# Fitting a minibinder to the tryptophan loop of a glycosyl hydrolase

A tryptophan sits in a loop on our target, a glycosyl hydrolase from the PVC group of bacteria. Next to it in the chain come a glutamine, an arginine and a tyrosine, and other loops bring lysines and a pair of histidines to the same site. We start with a helical, 70-residue minibinder and mutate it, comparing each mutant with the running best. All the structures and binding effects here come from computation, and none has been measured.

Target sequence: MKKLLLTIFIVLAPALCAEGRDWVTLYNGKDLTGWQTTGNWLPQKDGSLLIKPRKGEKGWQRYSAYLWSKKKYKDFVLHVEYKYPPKGNSGVHFRVGDLKNPVNTGIEAQVLDSYGKKKMGHHDHGGIIRTVGASKNMSKKAGEWNTMILTCKGHHLKVQLNGEQIVDIHLDKTPMKDRPLEGHIGLQDHGEPNNLHFRNIKIKEL

Starting binder: MTLEELQALTEAQFQAFMQKIYDILKPLFKAKLKAEGKDPDNMTGEEKDEFKVLMNNAYVFYDKLFDAGK

This is the structural model for those sequences.
């Protein structure tokens, strides 16, 4: 009967429509839809997002003040742009299992004004915290936009910074080997005086 | 501070409490580094990791107690 071929076609069509191969905007340019935070994250008229820690808010330990995705992600390409002030500090968190314990249940790619540094450790711009430093310093000057692209597929992590690949590792061969393979995306509030702008935050699930 | 006082905090007051813990622990950690003959003003990546773990453990400890009163 020819109806069996039609049934197979119908099943395949819904599967094709459900694939998440296109870029999805995570920050819509006007509000925090899709995010959760207690931090002072301020949509700007130019479509960027400003983290401006409130007076007295110091340090990175204020995890609820980070900008956390409501959705969890497995394999992905994450695109984020940011502009730091002089000596500005933040971080791109990914595969975070517990938002109240990101240090031990997630992974951090460092955002730091490292412009002009010769030697790049894992706490310098583009480094993977507790794991590896960037292979070269691709930092822009304070006040200029940087573009970071994170690619996670299984345990394979690649980081591109400003058009150059600076990290290419297999997480299962690092101290990050036991981190979840699925988790939240986050942008760090590092506290005063770390006022950073973010824009063009988008993700492609693989 | 007692457990009852901790659990009576609002979320904002809890975050302010954790800021005080940070403000206590960071200088103590720097003093420890200085006593060990290290330079607390130019911490290595390993020393930064050590403090990050210390502060995260403190946060998780108090947050579990705070959440249990909700």
């Amino acid at each position: 009967m020819k109806k069996l071929l039609l049934t197979i076609f119908i099943v395949l069509a819904p599967a094709l429509c459900a694939e998440g191969r296109d870029w999805v905007t995570l920050y819509n340019g006007k509000d925090l839809t899709g995010w959760q935070t207690t931090g002072n994250w301020l949509p700007q008229k130019d479509g960027s997002l400003l983290i401006k820690p409130r007076k007295g808010e110091k340090g990175w330990q204020r995890y609820s003040a980070y900008l956390w995705s409501k959705k969890k992600y497995k394999d992905f390409v994450l695109h984020v742009e940011y502009k730091y002030p002089p000596k500005g500090n933040s971080g791109v968190h990914f595969r975070v299992g517990d938002l109240k314990n990101p240090v031990n249940t997630g992974i951090e790619a460092q955002v730091l004004d490292s412009y002009g540094k010769k030697k790049m450790g894992h706490h310098d711009h583009g480094g993977i915290i507790r794991t590896v430093g960037a292979s070269k310093n691709m930092s822009k000057k304070a006040g200029e936009w940087n573009t970071m692209i994170l690619t996670c597929k299984g345990h394979h992590l690649k980081v591109q910074l400003n058009g150059e690949q600076i990290v290419d590792i297999h997480l299962d061969k690092t101290p990050m080997k036991d981190r979840p393979l699925e988790g939240h995306i986050g942008l760090q509030d590092h506290g005063e005086p770390n006022n950073l702008h973010f824009r063009n935050i988008k993700i492609k699930e693989l | 501070m007692t457990l009852e006082e901790l659990q009576a905090l609002t979320e904002a007051q809890f975050q302010a409490f954790m800021q005080k813990i940070y403000d206590i622990l960071k200088p103590l950690f720097k003093a420890k580094l200085k006593a060990e003959g290290k330079d607390p003003d130019n911490m290595t990546g390993e020393e930064k990791d050590e403090f990050k773990v210390l502060m995260n453990n403190a946060y998780v400890f108090y947050d579990k107690l705070f959440d249990a009163g909700k």

In the starting model, the binder's second helix meets the target's loop from Lys58 to Gln61. Its third helix runs from the target's His123, across Trp60 and Tyr63, to Lys100.

## The two ends of the third helix

The first mutant changes leucine 9 to methionine and glutamate 46 to aspartate. Leu9, in a binder loop, has no steady contact with the target, while Glu46 grazes the target's His122. Carrying both mutations, the binder is predicted to bind better than the starting design, and it becomes the running best. Met9 stays clear of the target and Asp46 still only grazes His122, so the contacts neither explain the gain nor say which mutation is responsible.

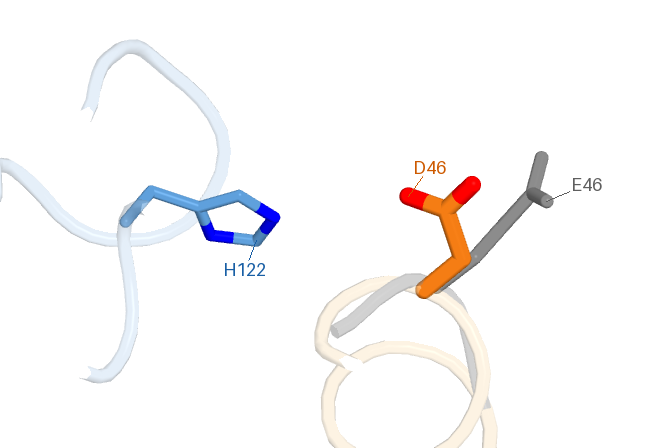
Glutamate 46 to aspartate near the target's His122, with the old side chain in gray, the new one in orange and the target in blue. Only one of the repeated predictions is pictured each time, with dashes for its possible hydrogen bonds; the text follows the consensus of the predictions, so the two can differ.

Further along the helix, aspartate 63 to arginine replaces a residue that forms a salt bridge with the target's Lys100. This yields a binder expected to grip more firmly than the running best, and the mutation is kept. Arg63 packs against Lys100 despite their like charges, while the binder's Tyr22 loses touch with the target's Gly59. Perhaps packing between the long side chains outweighs the repulsion, especially with the binder's Asp67 still there to pair with the lysine.

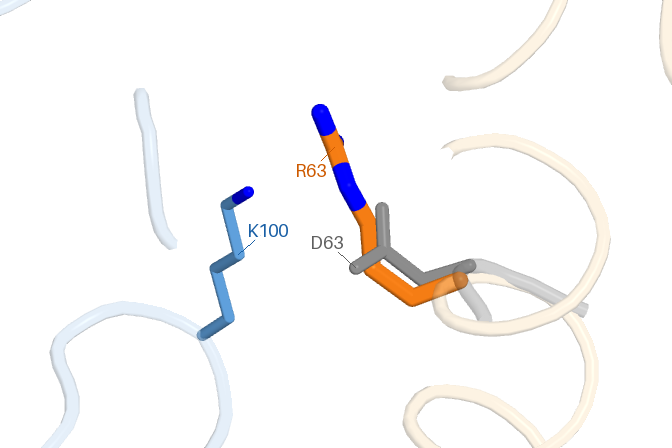
Aspartate 63 to arginine beside the target's Lys100.

## The middle of the interface and the helices behind it

Tyrosine 59 to arginine removes a ring that rests on the target's Tyr63. The mutant should bind far less avidly than the running best. It has no reliable modelled position on the target, so there are no new contacts to read. Losing the aromatic packing, and adding positive charge near the target's Lys100, are both plausible causes.

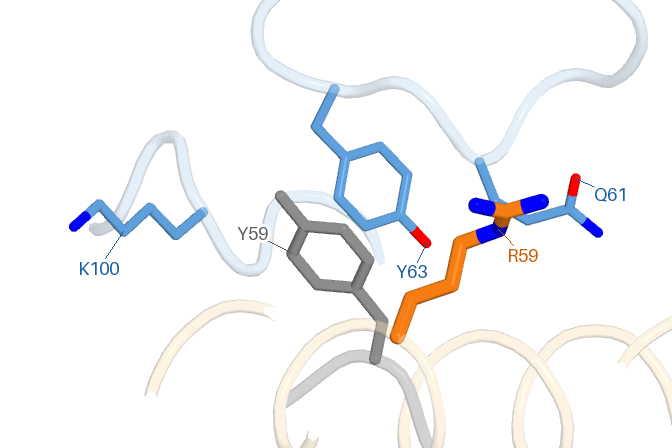
Tyrosine 59 to arginine, with the target's Gln61, Tyr63 and Lys100.

Next door, valine 60 to isoleucine enlarges a side chain that packs against the target's Asn101. With this applied, binding is presumably much reduced. Ile60 still meets Asn101, but the binder's Arg63 leaves Lys100 and its Phe51 leaves Trp60, while its Met55 and Tyr59 make new contacts with Gln61. One extra carbon may be enough to shift how the helix sits.

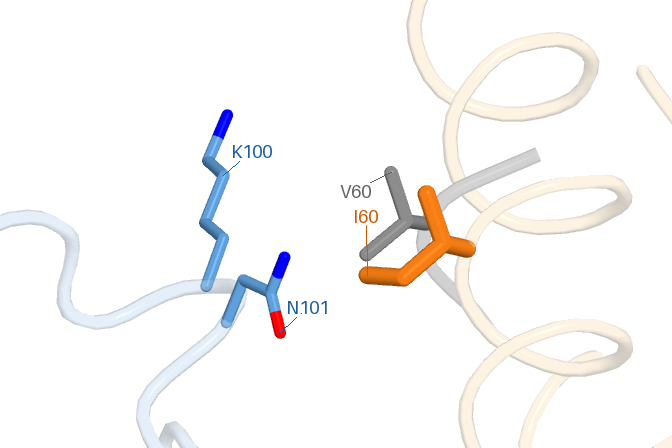
Valine 60 to isoleucine, with the target's Lys100 and Asn101.

In the second helix, lysine 20 to proline changes a residue with no steady target contact. Carrying it, the binder is predicted to be severely impaired relative to the running best. Pro20 makes no steady contact either, yet the binder's Phe51 and Lys52 lose their packing on Trp60 and Ile129 respectively, and its Tyr59 gains a hydrogen bond to the Lys100 backbone. Proline cannot donate the backbone hydrogen bond a helix needs, so it probably distorts the scaffold.

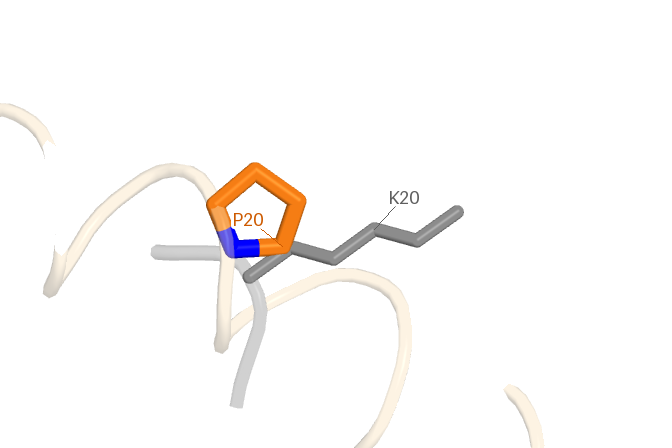
Lysine 20 to proline, with no target residue close enough to draw.

Aspartate 46 to methionine revisits the light contact with the target's His122. It yields a binder modelled to grip less firmly than the running best. Methionine also just brushes the histidine, so the contacts offer no explanation. An acidic side chain may simply suit this spot, since negative charge tends to stabilize the beginning of a helix.

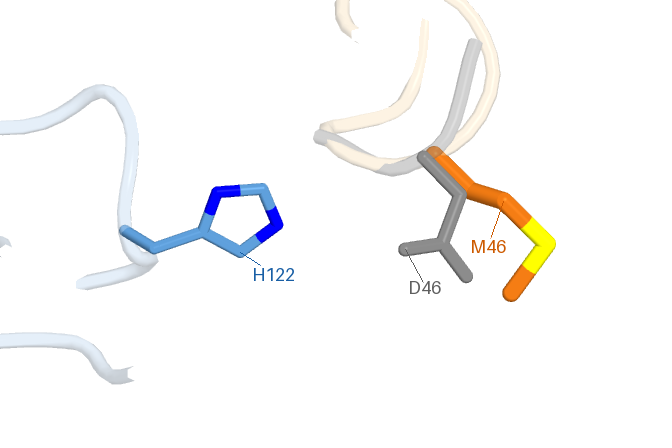
Aspartate 46 to methionine near the target's His122.

Tyrosine 59 to tryptophan puts a larger ring where the binder packs on the target's Tyr63. This mutant should bind much less avidly than the running best. Trp59 keeps that contact, reaches Gln61 and hydrogen-bonds to the Lys100 backbone, but the binder's Phe51 comes off Trp60 and its Lys52 off Ile129. Taken with the arginine mutant, this suggests a space that suits tyrosine's particular size and shape.

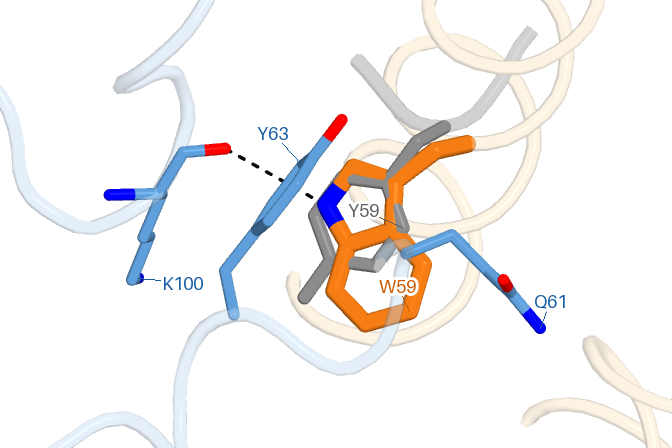
Tyrosine 59 to tryptophan, with the target's Gln61, Tyr63 and Lys100.

## Along the tryptophan loop

Glutamine 19 to asparagine shortens a side chain that, in the running best, packs on the target's Lys58 and hydrogen-bonds to its Gln61. With this applied, predicted binding falls sharply. Asn19 only skims Gly56, Lys58, Gln61 and Arg62, and the binder's Phe51 again parts from Trp60. The amide group is the same, but it apparently needs glutamine's length to reach its partner.

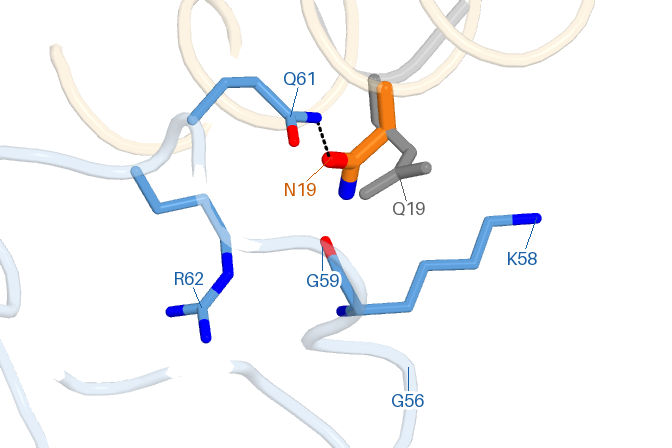
Glutamine 19 to asparagine, with the target's Gly56, Lys58, Gly59, Gln61 and Arg62.

The next mutant combines glutamate 11 to tryptophan with methionine 55 to glutamine. Glu11 lightly touches the target's Ser64, and Met55 lies against its Trp60 and Gln61. Carrying the pair, the binder is expected to bind far worse than the running best. The model finds no convincing placement for it. A polar amide may be a poor partner for Trp60, or the bulky new ring may not fit, and the two effects cannot be separated.

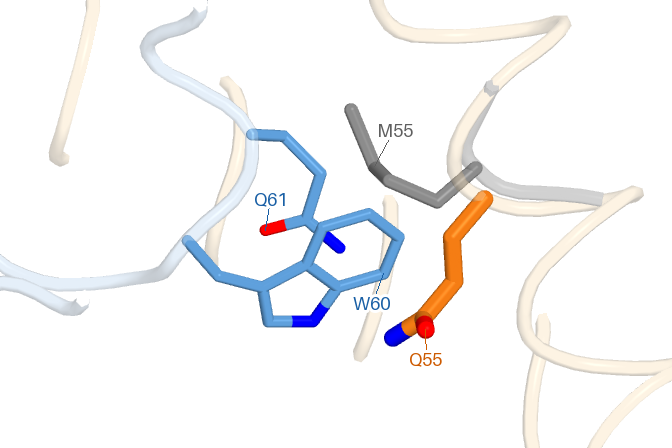
Methionine 55 to glutamine, with the target's Trp60 and Gln61.

Another pair is lysine 48 to glutamate, where the lysine packs on the target's His123, and methionine 55 to phenylalanine, again over Trp60 and Gln61. Together they yield a binder predicted to grip much less firmly than the running best. Phe55 keeps methionine's partners, but Glu48 hardly reaches His123. The binder's Asp49 now packs on that histidine, and its Lys52 loses Ile129. The charge reversal, the rigid ring or both could be at fault.

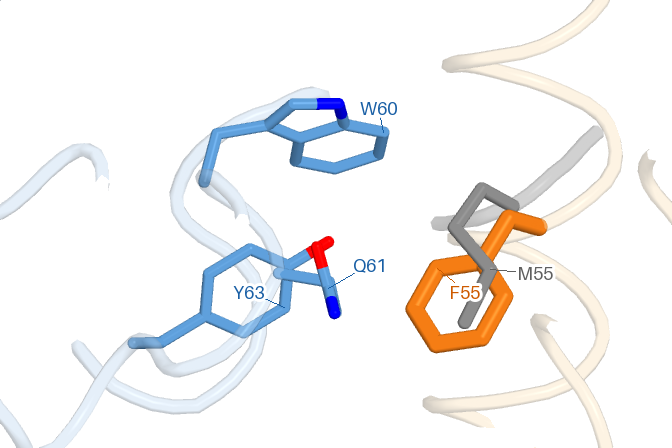
Methionine 55 to phenylalanine, with the target's Trp60, Gln61 and Tyr63.

Glutamine 15 to asparagine shortens a residue that only brushes the target's Arg62 and Ser64. The mutant should bind more avidly than the running best, and it takes over that role. Asn15 packs against Arg62, suggesting that the smaller amide fits more snugly here. The binder's Phe51 loses Trp60 in this mutant too, so that contact seems dispensable and is unlikely by itself to explain the earlier setbacks.

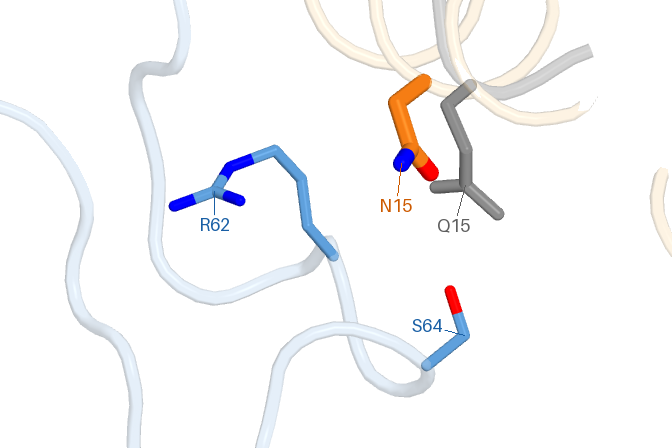
Glutamine 15 to asparagine, with the target's Arg62 and Ser64.

Tyrosine 22 to glutamine takes away a ring that packs on the target's Gln61. With this applied, binding is presumably far weaker than in the running best. Gln22 makes only glancing contact with Trp60 and Gln61. The binder's Met55 gains a backbone hydrogen bond to Gln61, but hydrogen bonds from its Gln19 to Gln61 and its Asn57 to Asn104 disappear. The ring likely helps hold the loop and binder in register.

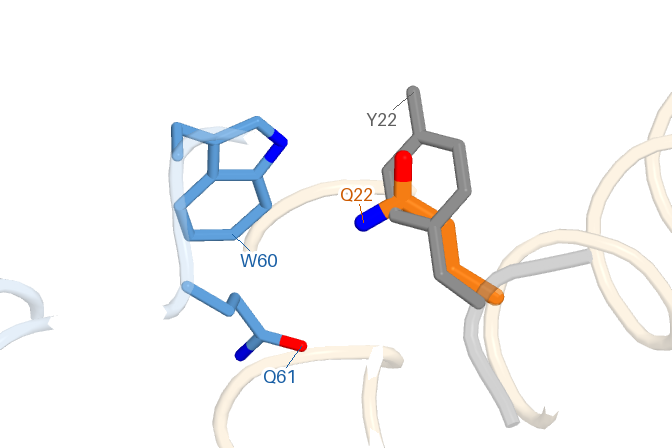
Tyrosine 22 to glutamine, with the target's Trp60 and Gln61.

## Charged side chains around the site

Aspartate 67 to glutamate lengthens the acid that forms a salt bridge with the target's Lys100. Carrying it, the binder is essentially unchanged in predicted binding, and the running best keeps aspartate. Glu67 retains the bridge and adds packing on the lysine, whose charge is no longer close to that of the binder's Arg63. The flexible lysine can apparently meet an acid of either length.

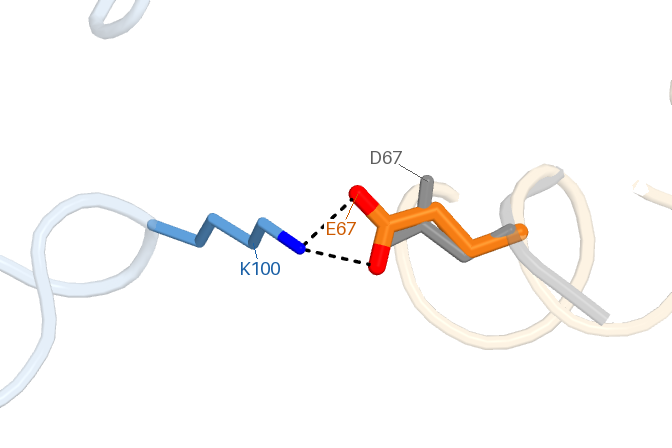
Aspartate 67 to glutamate beside the target's Lys100.

Lysine 48 to arginine swaps the basic residue lying against the target's His123. This yields a binder expected to grip about as firmly as the running best, so lysine stays. Arg48 packs on the same histidine, which suggests that either long, positively charged side chain will serve.

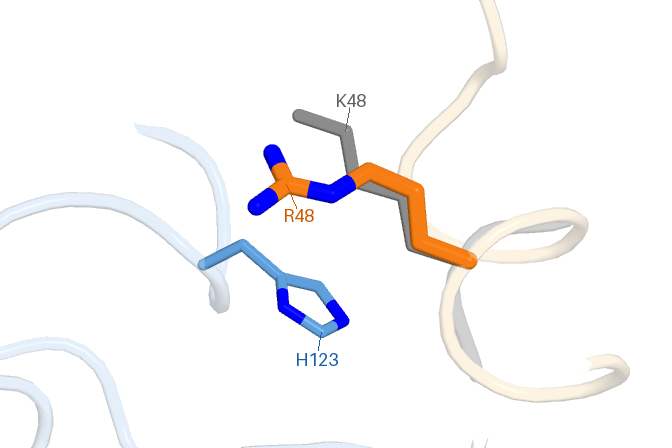
Lysine 48 to arginine beside the target's His123.

Tyrosine 22 to glutamate places a charge where the ring rests on the target's Gln61. The mutant should bind far less avidly than the running best. Glu22 scarcely touches Trp60. The hydrogen bonds change as they did with glutamine, and the one from the binder's Asp49 to His122 goes as well. Since neutral and charged replacements both fare badly, the missing ring is the likelier cause.

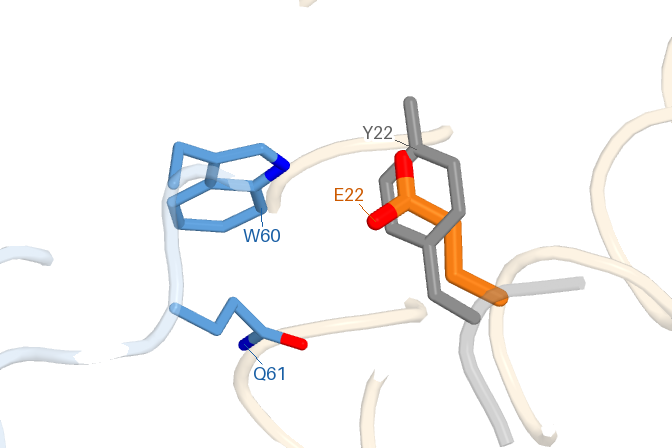
Tyrosine 22 to glutamate, with the target's Trp60 and Gln61.

Lysine 52 to methionine alters a residue that packs among the target's Trp60, Val103 and Ile129 and forms a salt bridge with its Glu108. With this applied, binding is presumably maintained, and the mutation is not carried forward. Met52 gives up the bridge but keeps the packing and adds Arg130. Much of lysine's value here may lie in its hydrocarbon stem, or the extra packing may offset the lost charge pair.

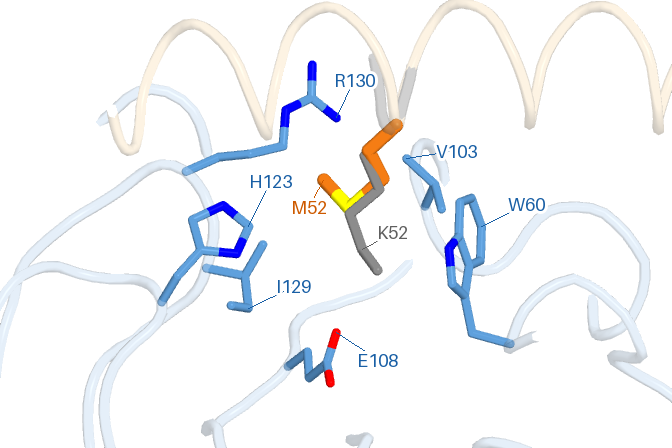
Lysine 52 to methionine among the target's Trp60, Val103, Glu108, His123, Ile129 and Arg130.

## The rim at Arg62 and Lys100

Asparagine 15 to tyrosine enlarges the residue packed on the target's Arg62. Carrying it, the binder is predicted to be greatly impaired relative to the running best. Tyr15 packs on Gln61 and Arg62 and hydrogen-bonds to Ser64, and new hydrogen bonds appear elsewhere. However, the binder's Gln19 loses its bond to Gln61, its Asn56 loses its bond to Tyr63, and its Lys52 leaves Ile129. The ring seems to gain local contacts by displacing others, consistent with a position that prefers asparagine even to glutamine.

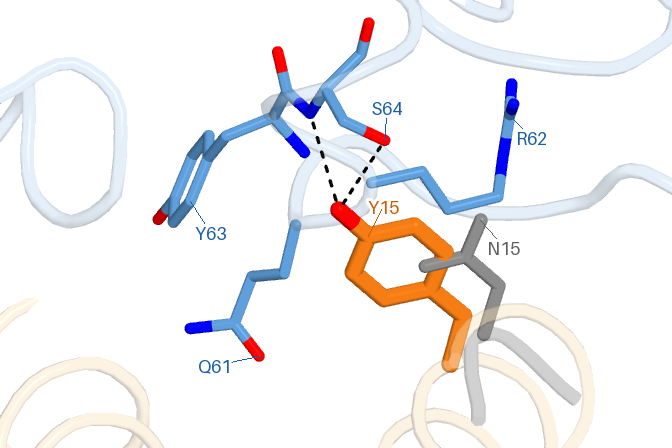
Asparagine 15 to tyrosine, with the target's Gln61, Arg62, Tyr63 and Ser64.

Aspartate 46 to glycine comes together with aspartate 67 to tyrosine. Asp46 grazes the target's His122, and Asp67 forms the salt bridge with its Lys100. The pair yields a binder expected to grip far less firmly than the running best. No dependable bound arrangement emerges. Glycine may loosen the helix and tyrosine cannot form the salt bridge, but neither can be blamed alone.

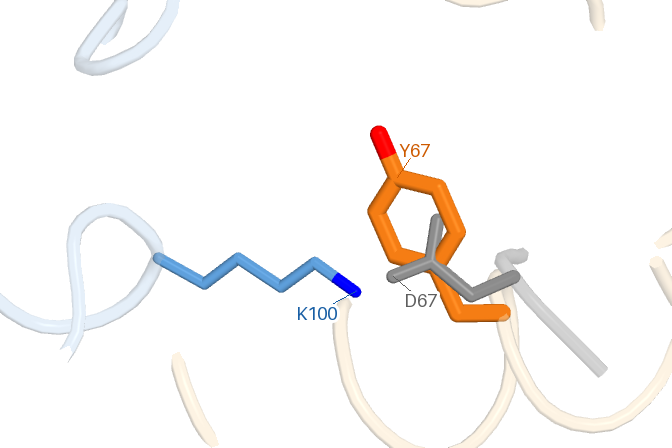
Aspartate 67 to tyrosine beside the target's Lys100.

## What this target wants

The best design overall carries leucine 9 to methionine, glutamine 15 to asparagine, glutamate 46 to aspartate and aspartate 63 to arginine. It is predicted to bind far better than the starting design, and its interface is modelled with confidence.

Final binder: MTLEELQAMTEAQFNAFMQKIYDILKPLFKAKLKAEGKDPDNMTGDEKDEFKVLMNNAYVFYRKLFDAGK

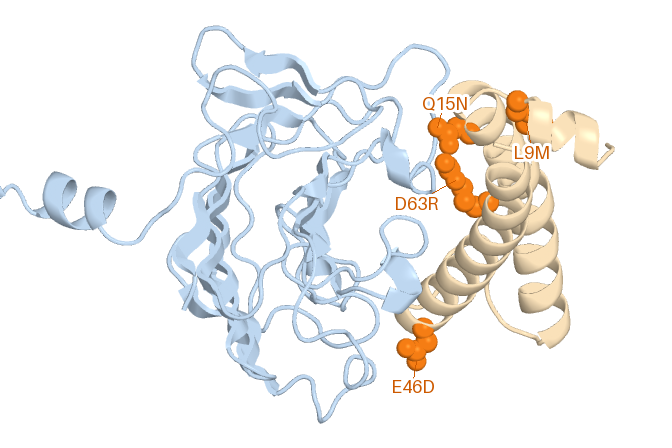
The final complex, with the target in pale blue, the binder in pale orange and the side chains that differ from the start as orange spheres.

Along the target's stretch from Lys58 to Tyr63, the predictions favor a close fit from the binder: a compact asparagine at 15, a glutamine at 19 long enough to reach Gln61, and tyrosines at 22 and 59. Valine is preferred to isoleucine at 60. The binder's Met55 covers Trp60, though it was only ever changed alongside another residue. Its Asp49 hydrogen-bonds to the target's histidines, and its Asn56 to Tyr63 and Asn101, but neither was tested.

Elsewhere the predictions allow more freedom. Binder position 52 takes a long side chain that can pack on Trp60, Val103 and Ile129, either lysine or methionine. Position 48 accepts lysine or arginine, and 46 does better with aspartate than methionine. Facing the target's Lys100, they favor arginine at 63 with either acid at 67.

They weigh against proline in the second helix, against extra bulk at 15, 59 or 60, and against trading either tyrosine for a flexible polar side chain. On this target, a new contact is no guarantee of better predicted binding, particularly when it disturbs the fit of the rest of the interface.